User: A tryptophan on the first helix of my target, a MarR family DNA-binding transcriptional regulator from Alphaproteobacteria, faces a 90-residue minibinder.

Target: MVPEERLIQWMEALEAYARDWDKVFEGHPHYFTQEYWYLFVGVVTSAWEGRSLTINAACQMMKTGSARTREDRLKKAVQDGYLLKVRSESDRRTTYVMPSEMLESKIRGHLERTYLRTAEAFLPHQKNGQA

Starting binder: MDEEEEQEELEEEFEKLSDEVLDNLLSQLEEIVKLMEEAYNNKDPEENSELILKIFELFPDLVFSFGSAKSVSVVLKILRKRIRRDRERQ

Computed backbone of the complex, before any changes:
């Protein structure tokens, strides 16, 4: 059985996570979905790993939706300046999806802040936090 | 149309959630806490990395299921009341 205090700590972390994502994309409430989380985090982390994603591979980051729905989500993110379509220099028929610098910065900050909040919830308590 | 009116409408909507739905949400939270405590309580650091990544994927699934940050806050407020009620019965 999980102690009430632990459940409350995790509820606070979940709430902070939700508020942070909402604030990061303030003015664009349609980005508050699992599918845009998958898309944005997937594209940004792929770029960090040096991977090039085709449009189809980027769309497949999303778990639900028809092919048309996934393309529409990606097009909206491109229109809003979060994603960039970049043609391959070696194969002009291949188009890659990359994060803009703005999106990369926003996602990095979001992940760093949520990691810090999670660590604070556990580290002081585990380091003999009987006080 | 203001934010306070929207909050009250969300509270009315989510207060109608059944005990079964609320129990399922509480069970998901308990599972996340148990996984995090497993990762923290002296597991191999390499295994801890895999568990932490799994936990970070579970946060989006739980958070975004309610459609807005305001809805998350309301649901968690209701769950806190339920936890206190259940504790008083023990």
């Amino acid at each position: 059985m999980v102690p009430e205090e632990r459940l409350i700590q995790w509820m606070e972390a979940l709430e902070a996570y939700a508020r942070d994502w909402d604030k990061v994309f303030e003015g664009h409430p349609h980005y508050f979905t699992q599918e845009y989380w998958y898309l944005f985090v997937g594209v940004v982390t792929s770029a960090w790993e040096g991977r090039s994603l085709t449009i189809n591979a980027a769309c497949q980051m999303m778990k639900t939706g028809s092919a048309r729905t996934r393309e529409d989500r990606l097009k909206k993110a491109v229109q809003d300046g979060y994603l960039l379509k970049v043609r391959s220099e070696s194969d002009r028929r291949t188009t890659y999806v990359m994060p803009s610098e703005m999106l990369e910065s926003k996602i990095r900050g979001h992940l760093e802040r949520t990691y810090l909040r999670t660590a604070e919830a556990f580290l002081p308590h585990q380091k003999n936090g009987q006080a | 149309m203001d934010e306070e009116e929207e909050q009250e409408e969300l509270e009315e909507e989510f207060e109608k959630l059944s005990d079964e739905v609320l129990d399922n949400l509480l069970s998901q939270l308990e599972e996340i806490v148990k996984l995090m405590e497993e990762a923290y309580n002296n597991k191999d650091p390499e295994e801890n990395s895999e568990l932490i990544l799994k936990i970070f994927e579970l946060f989006p699934d739980l958070v975004f299921s309610f459609g807005s940050a305001k809805s998350v806050s309301v649901v968690l407020k209701i769950l806190r009341k339920r936890i206190r009620r259940d504790r008083e019965r023990q």

What surrounds that tryptophan?

Advisor: The target's W10 shares a largely nonpolar helix face with M11, L14 and Y17, bordered by charged R6 and E15. Farther along lie its aromatic W21, F32 and W37. Binder helices 2, 3 and 4 cover this surface. All structures and binding effects here are computed predictions, not experimental findings.

User: The first trial changes the binder by I32M and L76F. I32 touches target W10, and L76 touches target M11 and E15. Which binds more strongly, variant or start?

Advisor: The variant is predicted to be far stronger and becomes the baseline, the design that later changes build on. M32 stays against W10, while F76 keeps both partners and adds target L14. The ring may fill this nonpolar patch better, though either change could be responsible.

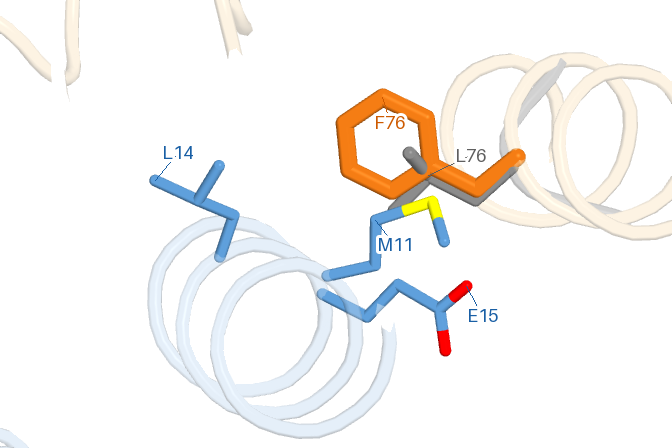
L76F beside target M11, L14 and E15, with the old side chain gray, the new orange and target residues blue. Here and below, any dashes link polar atoms that lie close in one sampled model; the text counts only contacts that most of the models share.

User: How does K34H with F64V rank? K34 touches target V2, while F64, on helix 3, nestles among target Y17, W21, F32, T33, Q34 and W37.

Advisor: Below the baseline in predicted binding. H34 keeps V2, but V64 reaches only F32, T33 and W37. Valine may underfill the aromatic pocket, although its effect is not isolated.

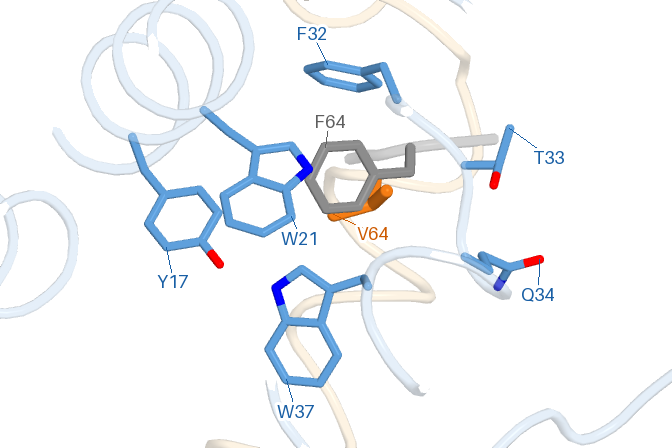
F64V among target Y17, W21, F32 and W37.

User: What happens to binding with F64K in that pocket and F76Y against target M11, L14 and E15?

Advisor: It is predicted to drop sharply. The variant cannot be placed reliably on the target, so no contacts explain the result. Both changes add polarity to greasy sites, which may be costly.

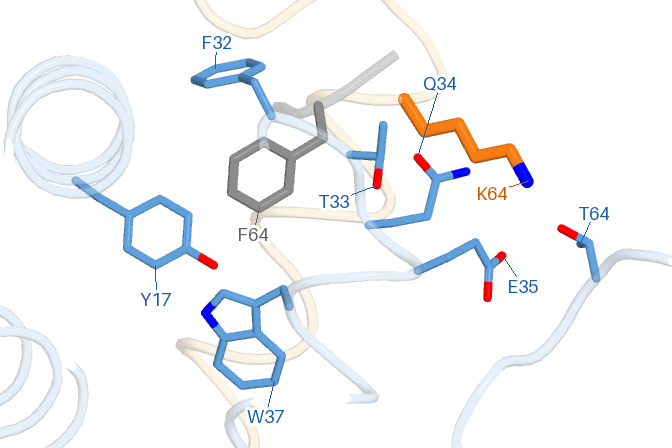
F64K, laid onto the baseline's pose, near target Y17, F32, Q34 and W37.

User: If F76N alone replaces the ring on target M11, L14 and E15, do we lose affinity?

Advisor: Yes, predicted affinity falls steeply. N76 touches M11 and hydrogen-bonds to its backbone but loses L14 and E15. That bond is apparently a poor substitute for broad nonpolar packing.

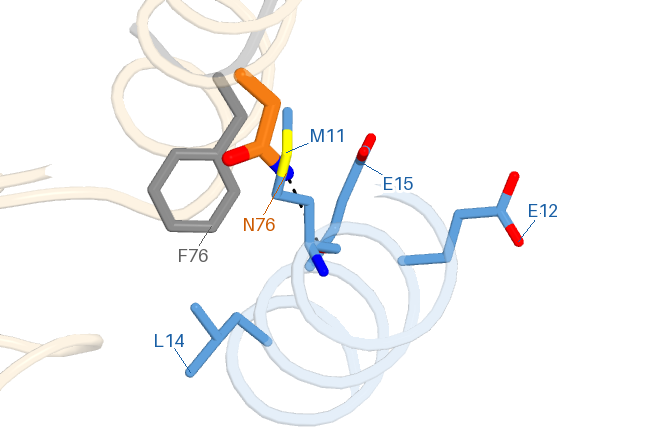
F76N beside target M11, L14 and E15.

User: Binder P60 lies against target Q34, W37 and Y38, beside F64's pocket. Does P60M with F64N gain affinity?

Advisor: No, it greatly reduces computed affinity. M60 retains only W37, and N64 only Q34. The pair probably leaves too much aromatic surface uncovered.

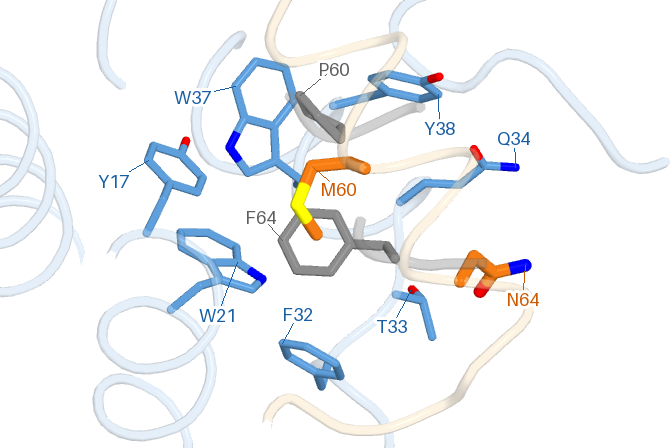
F64N and P60M near target W21, F32, Q34, W37 and Y38.

User: Rank F64R alone against the baseline, whose ring sits among the target's aromatics. Which binds more strongly?

Advisor: The baseline, by a wide predicted margin. R64 touches only target Q34. Arginine is large, but its charge likely suits this pocket poorly.

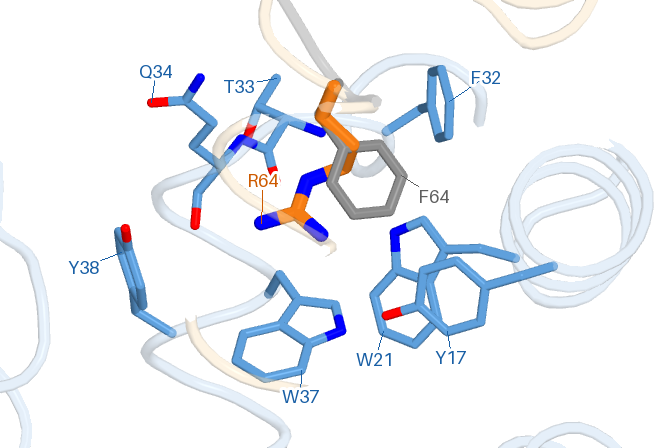
F64R among target W21, F32, Q34 and W37.

User: Where does G67S with A69G rank? G67, in a binder loop, grazes target F32. A69, on helix 4, touches target A18, R19, D22 and F32.

Advisor: Its modelled binding is below the baseline's. S67 still only grazes F32, and G69 keeps a backbone hydrogen bond to D22 but loses the packing. The missing methyl group or an altered loop could explain it.

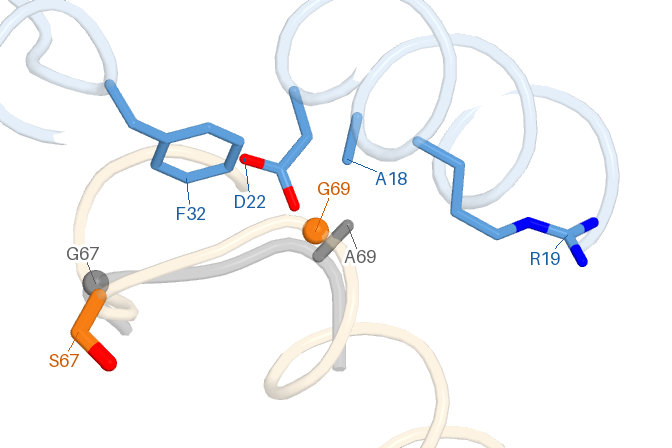
A69G and G67S near target A18, R19, D22 and F32.

User: E30 touches target V2 and L7, and I83 touches target E4 and L7. What do E30D and I83V do to binding?

Advisor: It is expected to go down. D30 touches target M1 and V2 and hydrogen-bonds to V2's backbone, while V83 keeps E4. Both shorter side chains lose L7, a plausible cause.

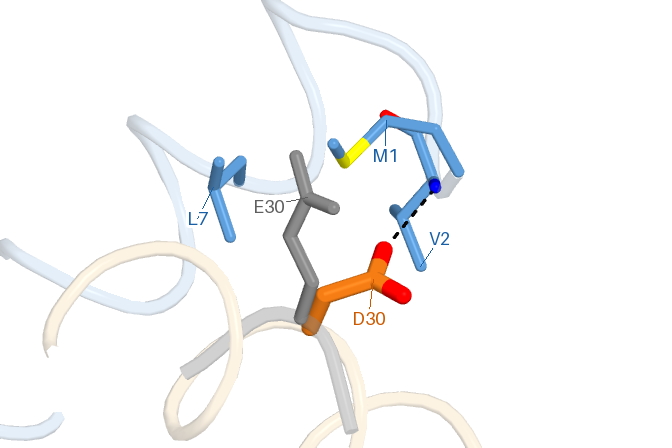
E30D beside target M1, V2 and L7.

User: L29 rests on target M11, and F64 fills the aromatic pocket. Do L29T and F64Y cost affinity?

Advisor: Yes, predicted affinity falls a long way. T29 shifts to target W10, while Y64 keeps all the phenylalanine's partners. Burying a hydroxyl or losing leucine's M11 contact may hurt, but this trial cannot separate them.

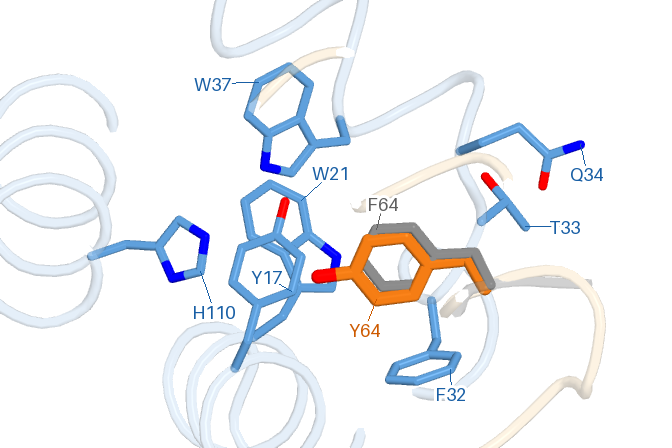
F64Y among target Y17, W21, F32 and W37.

User: L62 only brushes target L14, while R80 touches target M11 and forms a salt bridge with E15. Is L62Y with R80L a gain?

Advisor: No, computed affinity is about unchanged, so the baseline stays. Y62 settles against L14, and L80 moves to target E4 and I8. New packing may offset the lost salt bridge.

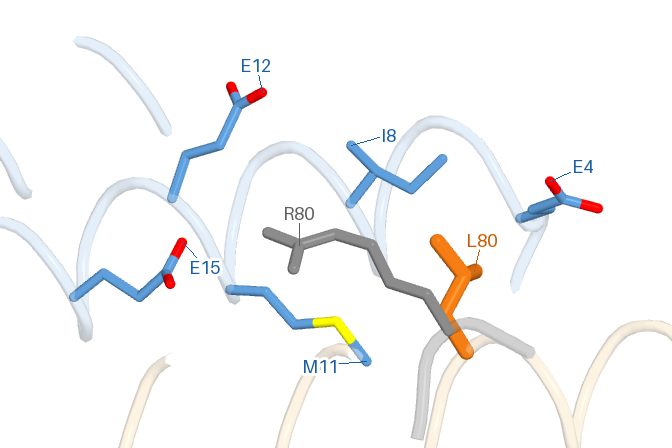
R80L near target E4, I8, M11 and E15.

User: Take F64D in the aromatic pocket with I83L, where isoleucine meets target E4 and L7. Which is stronger, variant or baseline?

Advisor: The baseline is predicted to bind far more strongly. L83 keeps both partners, but D64 touches only target Q34 and lies near target E35. Lost ring packing and repulsion between the acids are likely contributors.

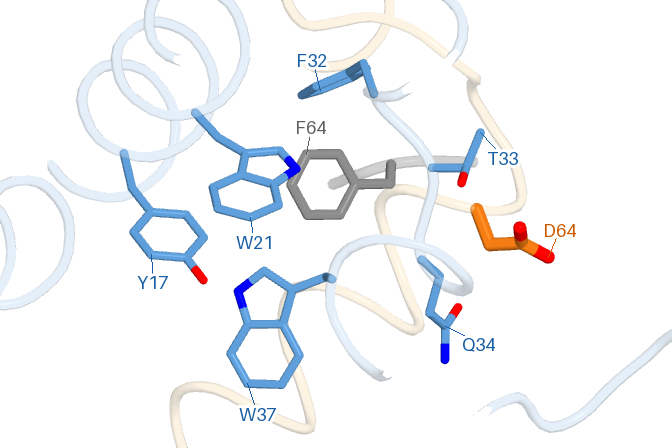
F64D among target W21, F32, Q34 and W37.

User: N41, on helix 2, has no lasting contact with the target. How does N41L rank?

Advisor: About level in predicted binding, and it is not kept. Leucine finds no steady partner either, which probably explains the indifference.

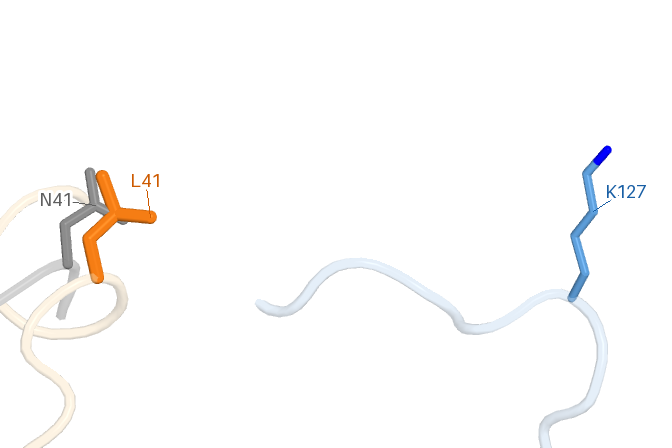
N41L with target K127.

User: M36, on the same helix, lies against target W10 and F122. What happens with M36I?

Advisor: Binding is expected to stay put, and the baseline stands. I36 keeps W10 and loses F122, suggesting that methionine's contact with F122 adds little.

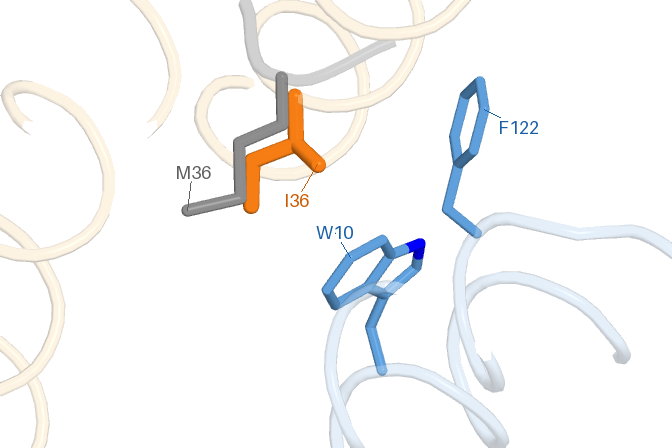
M36I beside target W10 and F122.

User: If G67V replaces the loop glycine that skims target F32, do we lose affinity?

Advisor: Yes, modelled affinity falls. V67 hardly reaches F32 either, and binder A69 loses its backbone hydrogen bond to target D22. The loop may need glycine's flexibility, which would also fit the trial containing G67S.

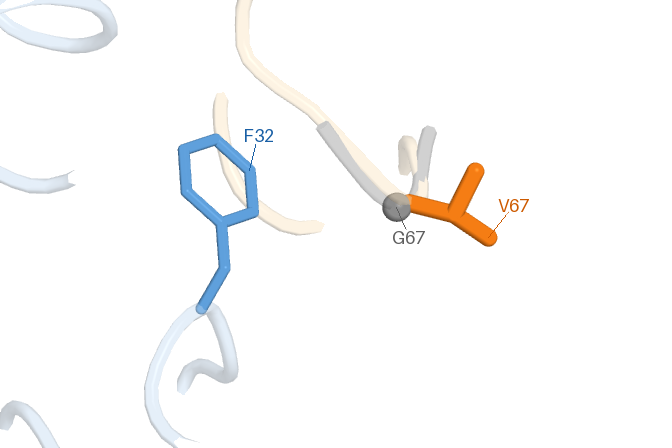
G67V beside target F32.

User: Does F76I, replacing the ring on target M11, L14 and E15, gain affinity?

Advisor: No, it reduces predicted affinity. I76 touches only M11, and binder R80 loses its salt bridge to E15. The loss is smaller than with asparagine, so both nonpolar character and reach seem to matter.

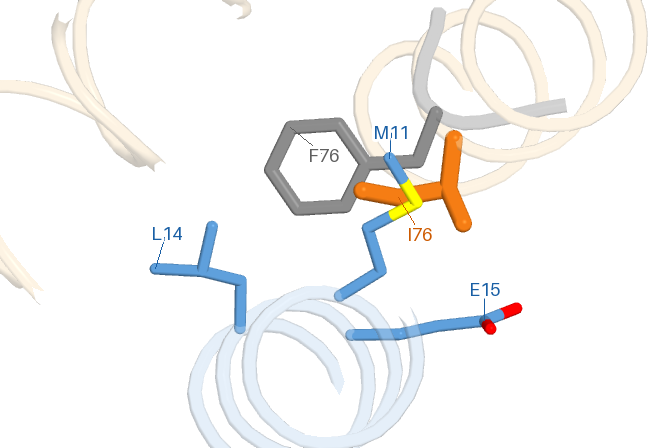
F76I beside target M11, L14 and E15.

User: Rank P60L against the baseline, whose proline touches target Q34, W37 and Y38. Which binds more strongly?

Advisor: The variant appears stronger in the prediction and becomes the baseline. L60 has the same partners, while binder I55, F59 and L62 gain contacts with target F122, A13 and L14, respectively. Removing proline may let helix 3 settle more snugly. The earlier P60M came with F64N, which could have masked such a benefit.

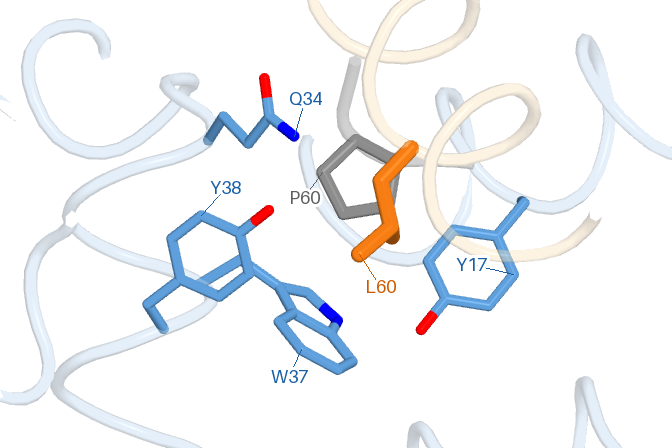
P60L near target Q34, W37 and Y38.

User: How does M36Q with N48R rank? M36 touches target W10 and F122, and N48, on helix 3, has no steady target partner.

Advisor: Above the baseline in predicted binding, so both changes are carried forward. Q36 keeps that packing and hydrogen-bonds to target R6, W10 and the backbone of A121 and F122. R48 finds no steady partner. Glutamine's amide offers bonds that methionine and isoleucine lack, a plausible reason, though N48R may contribute.

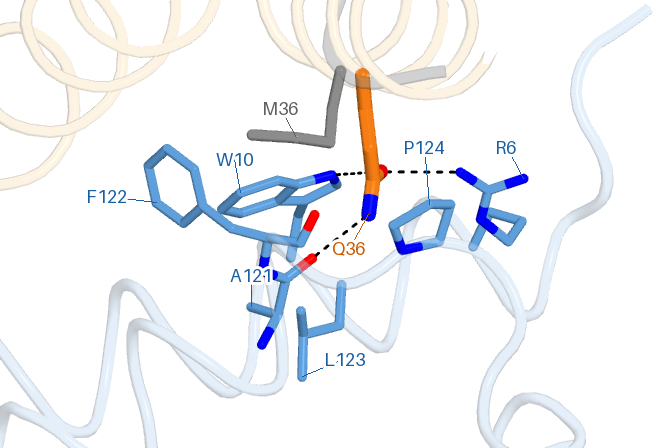
M36Q among target R6, W10, A121 and F122.

User: V33 touches target V2 and R6, and binder E37 forms a salt bridge with R6. What happens with V33A and E37D?

Advisor: Predicted binding stays about the same, and neither change is kept. A33 touches V2 and bonds to R6 through its backbone, while D37 preserves the salt bridge. Shorter side chains seem sufficient here.

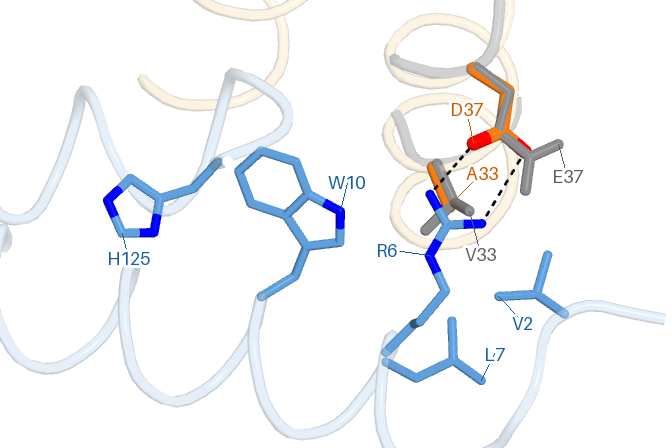
V33A and E37D near target V2, R6 and W10.

User: Which design is best overall?

Advisor: The one carrying I32M, M36Q, N48R, P60L and L76F. It is predicted to bind far more strongly than the start, with a confidently modelled interface.

Final binder: MDEEEEQEELEEEFEKLSDEVLDNLLSQLEEMVKLQEEAYNNKDPEERSELILKIFELFLDLVFSFGSAKSVSVVFKILRKRIRRDRERQ

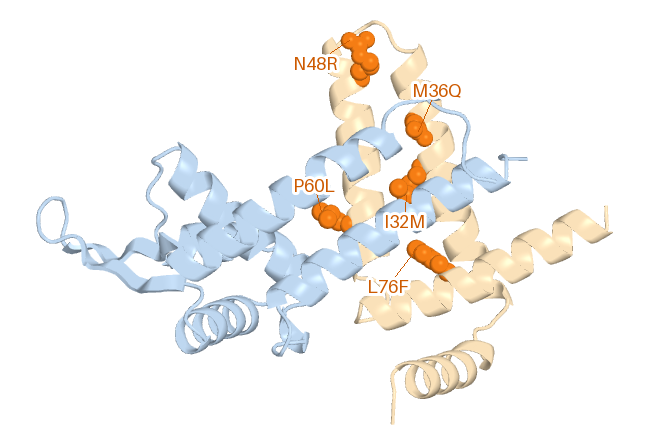
The final complex, with the target pale blue, the binder pale orange and side chains that differ from the start as orange spheres.

User: What does this target want from a binder?

Advisor: The predictions favor two phenylalanines on the binder: F64 among target W21, F32 and W37, and F76 across target M11, L14 and E15. They also favor leucine at 60, against target W37 and Y38, and glycine at loop position 67. With less certainty, because the changes came in pairs, they favor a hydrogen-bonding glutamine at 36 beside target W10, alanine at 69, and keeping binder L29, E30 and I83. Binder positions 33, 37, 41, 62 and 80 tolerate the changes as tried.

They argue against small or polar replacements for either phenylalanine, a charge of either sign at 64, and added bulk at 67.